# Designing a nanobody against ribosomal RNA small subunit methyltransferase G

The target is ribosomal RNA small subunit methyltransferase G from Borreliaceae, an enzyme that methylates 16S ribosomal RNA.

Target sequence: MISDIEFALSEHNFQFAYKDLQKINLYIKRILLLNTRFNLISNSNSNFNSILNLHVIDSLLGLSTVKEINPSEVLDVGSGAGFPGIILAIFDSSRKYYLLERSKKKSTFLKMIKLELDLENVKILEYEIEKEKKKYEFITIRAFRNMNEYALILKNLLKGGGLIMAYKGKFDRINLEVNQIKNLFSKIEVKSLNSKLRVDRNLVLLYR

Starting nanobody: EVQLVESGGGLVQAGGSLRLSCVASGIISSRYSQAWYRQPPGNERDWVATIGKSGGHYADSVKGRFTVSRDNAKNTLYLQMNSLEPEDTATYYCWDIKRQIWGQGTLVTVSS

Backbone model:
């Protein structure tokens, strides 16, 4: 609950206001309440602590990179239940976040959450990525797919000097995927997220 | 100290209409989003509609049939329910997002 959220954030040295704790608490409760209807997360991870640690905290570990790059806007592709896009938007309220989700069901959930959490810095885009014409300095993605399935499409949505930040799992898998796409990007960086979470979490930064 | 009181539920035949009201007792800011949820018998509470600054958003199952509205002067949230079907049978709850409180609910029964 609120105290569990506060403990987890403090344990990872995140800065927060009480209103951020309230928003996270409500968000987790709504995922738990509505998961059966909207298929937001897997049933095996459908509990408060799993959502907090595997999704909320995991999402936040990319926030420092967003702030370092300091883009005017961020595109979150395939947002699903809102990870990482909703979480980043809560803690980075002065930056505009576009959450692209083609599923009518999931985009409807995201629109409801935007209203219930009062997230004025969030815009939900309910269409396929191929219809996006705008270019971005910073794109986030947390997907189950191999990076080679989306890397070129997302690269074409980057402004010059922009990057894709991909949330990935095991390093062995990342190495295989990077070898398939390394010629598309000027630089690829892998940052470990394992220090206080699970050992198999990494960010992959794909620079145009 | 703030309580939400729903009213307007009852028994109605399929195809009929009902208007639900949710009145807040005490002082409530009307600037925040408010919502309707419903709990069918034997099922979990489910989202119906949310009204924000720019209008209402609806679950697919009620879109086109239900309309959420708000009277800020009376601090009252409304749900107009048209073309009711037996599947709409549920206890309907209003939700105050700012205070994170539920009303006590009002029962709607739609008979065939």
């Amino acid at each position: 609950m609120i105290s569990d959220i506060e403990f987890a954030l403090s344990e990872h040295n995140f800065q927060f206001a009480y209103k951020d704790l309230q928003k996270i608490n409500l968000y987790i409760k709504r995922i738990l309440l509505l998961n059966t209807r909207f298929n937001l997360i897997s049933n095996s991870n459908s509990n408060f602590n799993s959502i907090l640690n595997l999704h909320v905290i995991d999402s936040l570990l990319g926030l420092s990179t967003v702030k370092e790059i300091n883009p005017s806007e961020v595109l979150d592709v395939g947002s699903g239940a809102g990870f990482p896009g909703i979480i980043l938007a809560i803690f980075d309220s002065s930056r505009k976040y576009y959450l692209l989700e083609r599923s009518k069901k999931k985009s409807t959930f995201l629109k409801m959450i935007k209203l219930e959490l009062d997230l004025e810095n969030v815009k939900i885009l309910e269409y396929e990525i191929e219809k996006e014409k705008k270019k971005y300095e910073f794109i986030t993605i947390r997907a189950f797919r191999n990076m080679n399935e989306y890397a070129l499409i997302l690269k074409n949505l980057l402004k010059g000097g922009g990057l894709i930040m991909a949330y990935k799992g095991k390093f062995d898998r990342i190495n295989l995927e990077v070898n398939q796409i390394k010629n598309l990007f000027s630089k690829i960086e892998v940052k470990s997220l394992n220090s206080k979470l699970r050992v198999d979490r990494n960010l992959v930064l794909l620079y145009r | 100290e703030v309580q939400l009181v729903e009213s307007g539920g009852g028994l109605v035949q399929a195809g009929g209409s009902l208007r639900l009201s949710c009145v807040a007792s005490g002082i409530i800011s009307s600037r925040y989003s408010q919502a309707w949820y419903r709990q069918p018998p034997g099922n979990e509470r489910d989202w119906v509609a949310t009204i924000g600054k720019s209008g209402g958003h609806y679950a697919d199952s009620v879109k086109g049939r239900f309309t959420v509205s708000r009277d800020n002067a009376k601090n009252t949230l409304y749900l107009q329910m048209n073309s009711l079907e037996p599947e709409d049978t549920a206890t309907y709850y209003c939700w105050d997002i700012k205070r994170q409180i539920w009303g006590q609910g009002t029962l709607v029964t739609v008979s065939s």

The site is mostly helical, spanning the target's Q22 to F38 and K104 to E116, with E120 in a nearby loop. Numbering is sequential along each chain and follows no antibody scheme.

All structures and binding effects here are model predictions, so experiments might show something different. Each round changes the baseline, the best design so far.

## Round 1: H57V

Problem: Is H57V, in the binder's CDR2, a good or bad idea for binding?

Solution: A good idea: predicted affinity rises sharply. Histidine rests against the target's L115, while valine touches both L115 and K111. A compact hydrophobic side chain probably suits the leucine and the lysine's hydrocarbon stem better than a polar ring does. H57V joins the baseline.

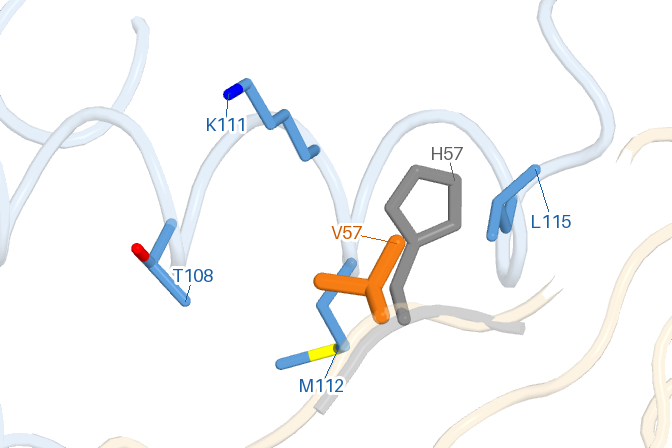
H57V beside target T108, K111, M112 and L115, with the old side chain gray, the new one orange and target residues blue. These views use one predicted model apiece and draw its polar contacts as dashes; only those that persist from model to model count as bonds in the text.

## Round 2: T50K and V57I

Problem: Do T50K and V57I, both in CDR2, leave affinity intact?

Solution: No, predicted affinity drops steeply. In the baseline, the binder's T50 and V57 both lean on the target's L115, but the variant cannot be placed reliably. A long, charged lysine may fit badly beside that leucine, or isoleucine may crowd it. Neither can be blamed alone, and both are discarded.

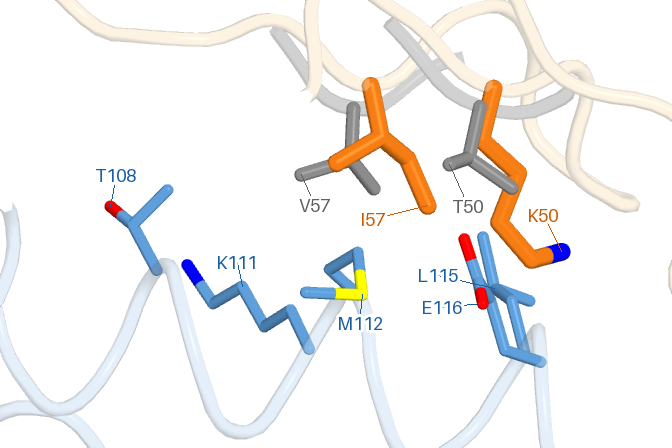
T50K and V57I laid onto the earlier pose, with target T108, K111, M112, L115 and E116.

## Round 3: G56T and I97V

Problem: What's the binding verdict on G56T in CDR2 with I97V in CDR3?

Solution: Favorable: stronger predicted binding. G56 has no steady contact, whereas threonine just grazes the target's L115. V97 sits against the target's E116, as isoleucine does. These small differences do not reveal which substitution helps. Both join H57V in the baseline.

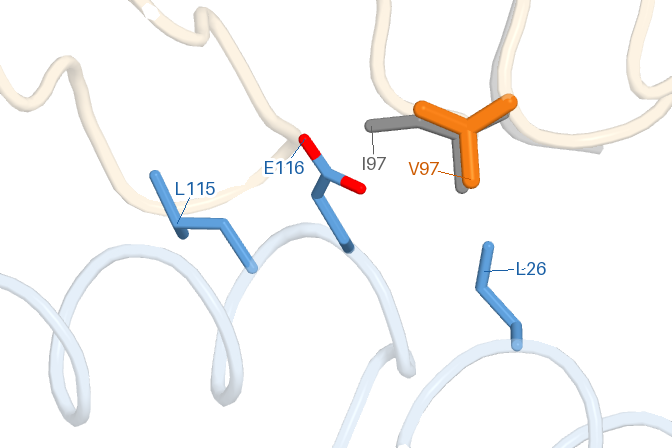
I97V with target L26, L115 and E116.

## Round 4: S33I

Problem: How about S33I in CDR1: good idea or bad?

Solution: Bad idea; predicted binding drops. The binder's S33 hydrogen-bonds to the backbone of the target's L115. Isoleucine has no hydroxyl and finds no steady contact. Elsewhere, the binder's W95 meets target L26 and its Q100 bonds to the backbone of target Q22, apparently without making up the loss. S33 stays.

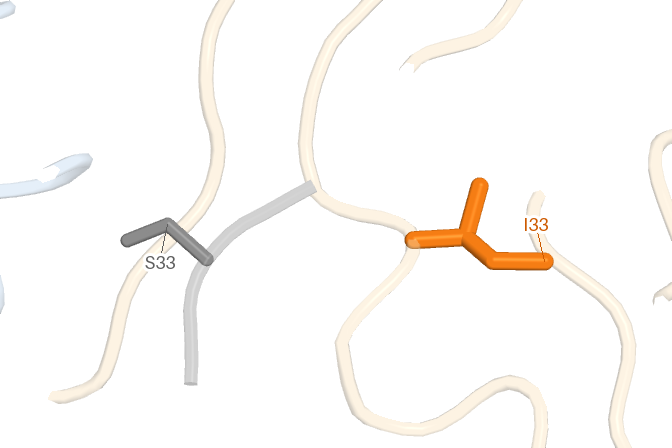
S33I with the old binder laid onto the new pose, and no target residue close enough to draw.

## Round 5: G52Y and V97I

Problem: Is affinity intact after G52Y in CDR2 and V97I in CDR3?

Solution: No, computed affinity falls a long way. In the baseline, G52 brushes the target's L115 and V97 touches its E116; the variant has no trustworthy pose. Earlier designs accommodate I97, so suspicion falls on the bulky tyrosine, though this pair cannot prove it. Neither is kept.

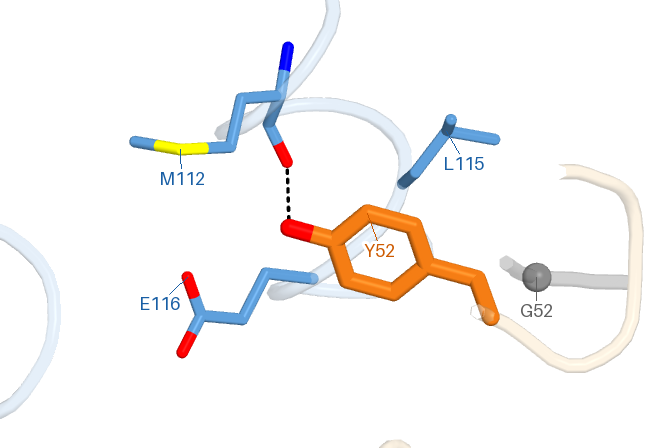
G52Y with target M112, L115 and E116.

## Round 6: K53R and Q100E

Problem: What's the verdict on K53R in CDR2 with Q100E in CDR3?

Solution: Unfavorable: weaker predicted binding. K53 forms a salt bridge with the target's E120, and arginine extends the pairing to D118. Q100 skims the target's Q22 and L26, whereas glutamate pairs with its K29. Meanwhile, the binder's framework Y37 loses its hydrogen bond to target E116. This round cannot separate the substitutions, and the baseline stands.

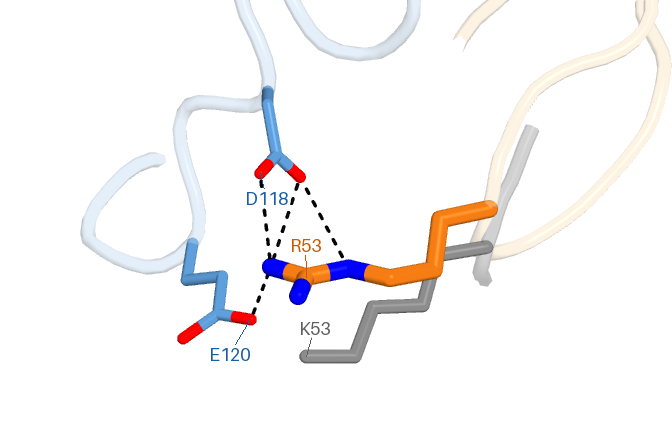
K53R with target D118 and E120.

## Round 7: K98R

Problem: Is K98R in CDR3 a good or bad idea?

Solution: Neither, really. Predicted binding holds steady. Neither lysine nor arginine makes a lasting contact here, and the charge is unchanged, so the target probably notices little difference. K98 stays.

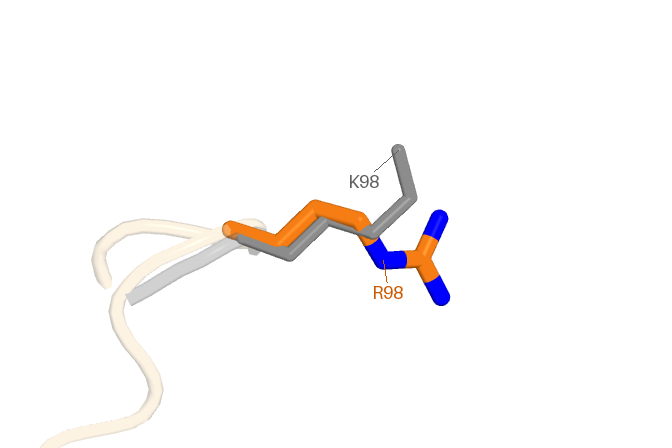
K98R, with no target residue close enough to draw.

## Round 8: K53R

Problem: Does K53R alone leave affinity intact?

Solution: Yes, predicted affinity is essentially intact. Arginine keeps the salt bridge to the target's E120, lies against that residue and also pairs with D118. The extra contacts bring no clear gain, perhaps because water competes for these charges and lysine already supplies the needed positive one. K53 stays.

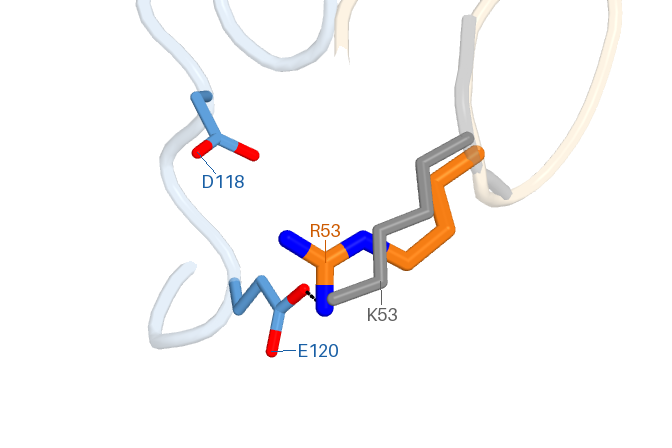
K53R beside the target's acidic D118 and E120.

## Round 9: Q100E

Problem: What's the binding verdict on Q100E alone?

Solution: Unfavorable: the model predicts weaker binding. Glutamate again trades light contact with the target's Q22 and L26 for a salt bridge to K29, and the binder's Y37 again loses its bond to E116. Pairing with K29 may shift the binder unhelpfully. Together with round 8, this points to Q100E as the problem in round 6. Q100 stays.

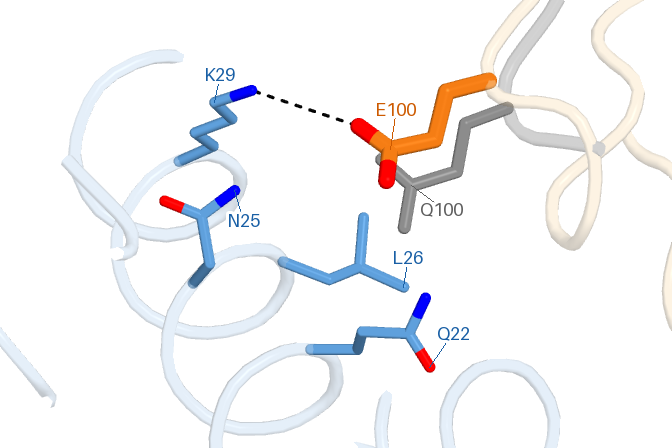
Q100E with target Q22, N25, L26 and K29.

## Round 10: Y32T and Q100E

Problem: Y32T in CDR1 together with Q100E: good idea or bad?

Solution: Bad idea; modelled binding weakens. Position 32 has no steady contact before or after, while E100 again pairs with the target's K29 and Y37 loses its bond to E116.

Other contacts shuffle. The binder's T50 moves from L115 to M112, its W47 leaves L34, and its S33 and V97 settle against E116 and L26, respectively. Y32T does not rescue Q100E, and neither is kept.

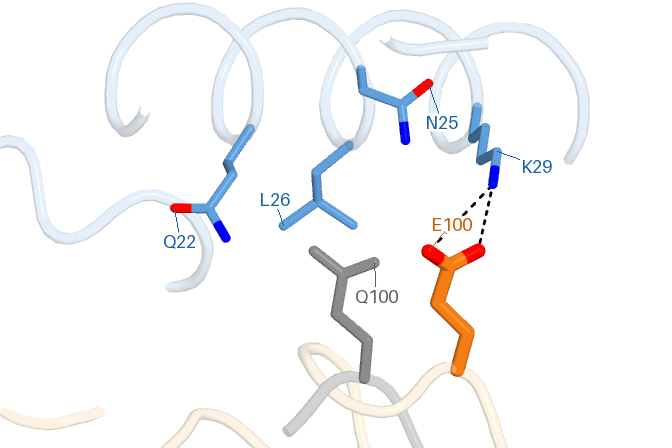
Q100E beside target Q22, N25, L26 and K29.

## Round 11: S33R

Problem: Does affinity remain intact with S33R?

Solution: No, predicted affinity drops. Serine's bond to the target's L115 backbone gives way to an arginine bond to the E116 backbone, plus contact with E116 and D118. The binder's T50 also loses its hydrogen bond to E116. Arginine might seem suited to these acidic neighbors, but serine's short reach appears to fit better. The baseline is unchanged.

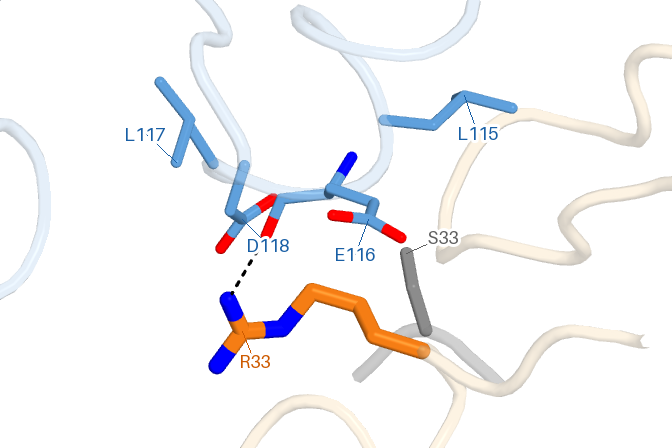
S33R with target L115, E116, L117 and D118.

## Round 12: S33P and S54T

Problem: What's the verdict on S33P in CDR1 with S54T in CDR2?

Solution: Unfavorable: lower computed affinity. Proline rests on the target's E116 but cannot donate serine's hydrogen bond. S54 grazes the target's K114 and L115, and threonine grazes only L115. The binder's Y37 and T50 both lose their bonds to E116, and T50 slips off L115. The pair leaves the cause uncertain, and both are dropped.

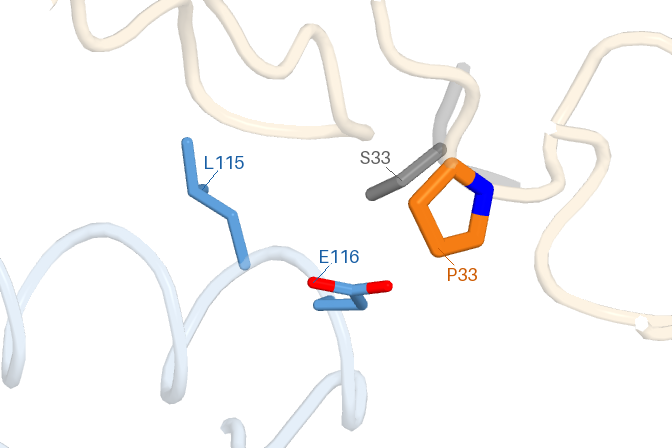
S33P with target L115 and E116.

## Round 13: S33P

Problem: Is S33P by itself a good or bad idea?

Solution: A bad idea, as predicted binding falls. Proline nestles against the target's L115 and E116, but the bond to the L115 backbone disappears, as does the binder's T50 bond to E116. Isoleucine, arginine and proline all forfeit that backbone bond, suggesting it is what makes serine valuable. S33 stays.

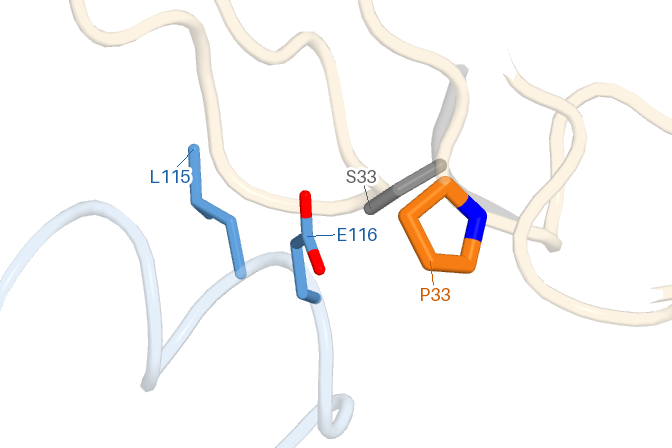
S33P beside target L115 and E116.

## Round 14: K53R and S54T

Problem: Do K53R and S54T together leave affinity intact?

Solution: Yes, predicted affinity is about the same. R53 again adds the target's D118 to the E120 pairing, and T54 grazes L115 while losing serine's faint touch on K114. The binder's W102 gains contact with L33, its V57 leaves L115, and its Y37 loses both its packing against R30 and its bond to E116.

Since that bond vanishes here without a clear penalty, its loss may not fully explain the Q100E results. The baseline stands.

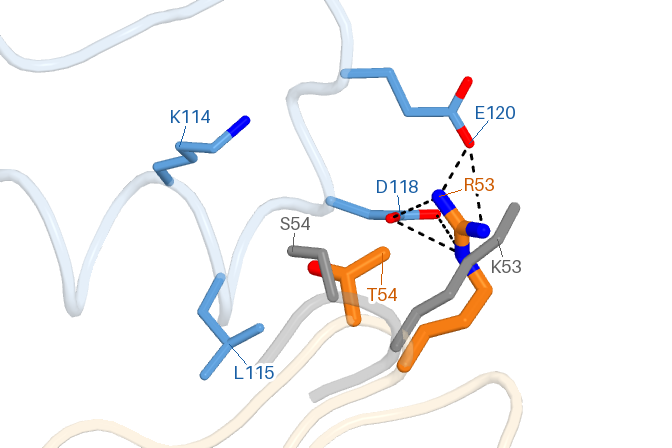
K53R and S54T with target K114, L115, D118 and E120.

## Round 15: G52R

Problem: What's the binding verdict on G52R in CDR2?

Solution: Unfavorable: much weaker predicted binding. Glycine lightly touches the target's L115, but with arginine no dependable pose emerges. This echoes the variant carrying G52Y. There may be no room for a large side chain, or the loop may need glycine's flexibility. G52 stays.

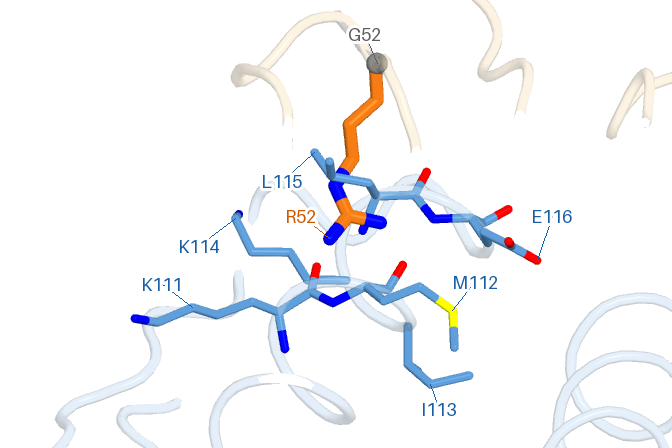
G52R laid onto the earlier pose, with target K111, M112, I113, K114, L115 and E116.

## The resulting design

The best design comes from round 3 and carries H57V, G56T and I97V. It is predicted to bind far better than the starting nanobody, and its interface is modelled with confidence.

Final sequence: EVQLVESGGGLVQAGGSLRLSCVASGIISSRYSQAWYRQPPGNERDWVATIGKSGTVYADSVKGRFTVSRDNAKNTLYLQMNSLEPEDTATYYCWDVKRQIWGQGTLVTVSS

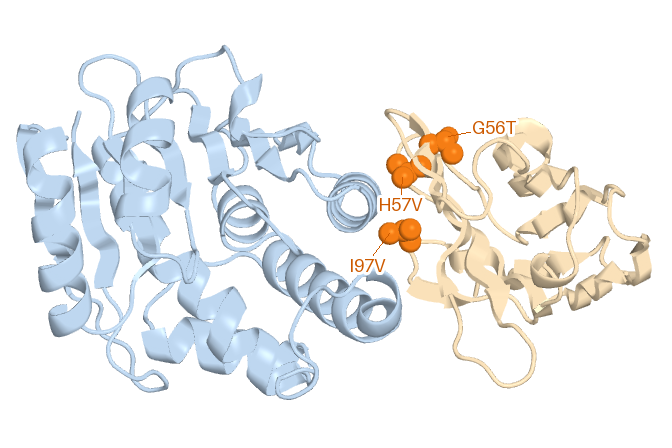
The final complex, with the target pale blue, the binder pale orange and side chains that differ from the start as orange spheres.

## What this target wants

The predictions favor small side chains around the target's L115 and E116. On the binder, that means hydrophobic valine at 57 against K111 and L115, serine at 33 bonding to the L115 backbone, and glycine at 52. T50 touches both L115 and E116 and hydrogen-bonds to the latter. T56 and V97 are favored as a pair. At 53, either lysine or arginine supplies a positive charge for E120.

Other binder positions carry much of the modelled interface, although no substitution tests them. Aromatic W47 covers the target's L34, F38, T108 and M112. Y37 lies against R30 and L33 and bonds to R30 and E116, while W95 also rests on R30. Acidic D46 and D60 pair with the target's R37 and K104, respectively.

The predictions argue against large residues at binder position 52, isoleucine, arginine or proline at 33, glutamate at 100, and T50K combined with V57I. They favor preserving the close fit around the target's L115 over adding salt bridges, which bring no predicted gain in these rounds.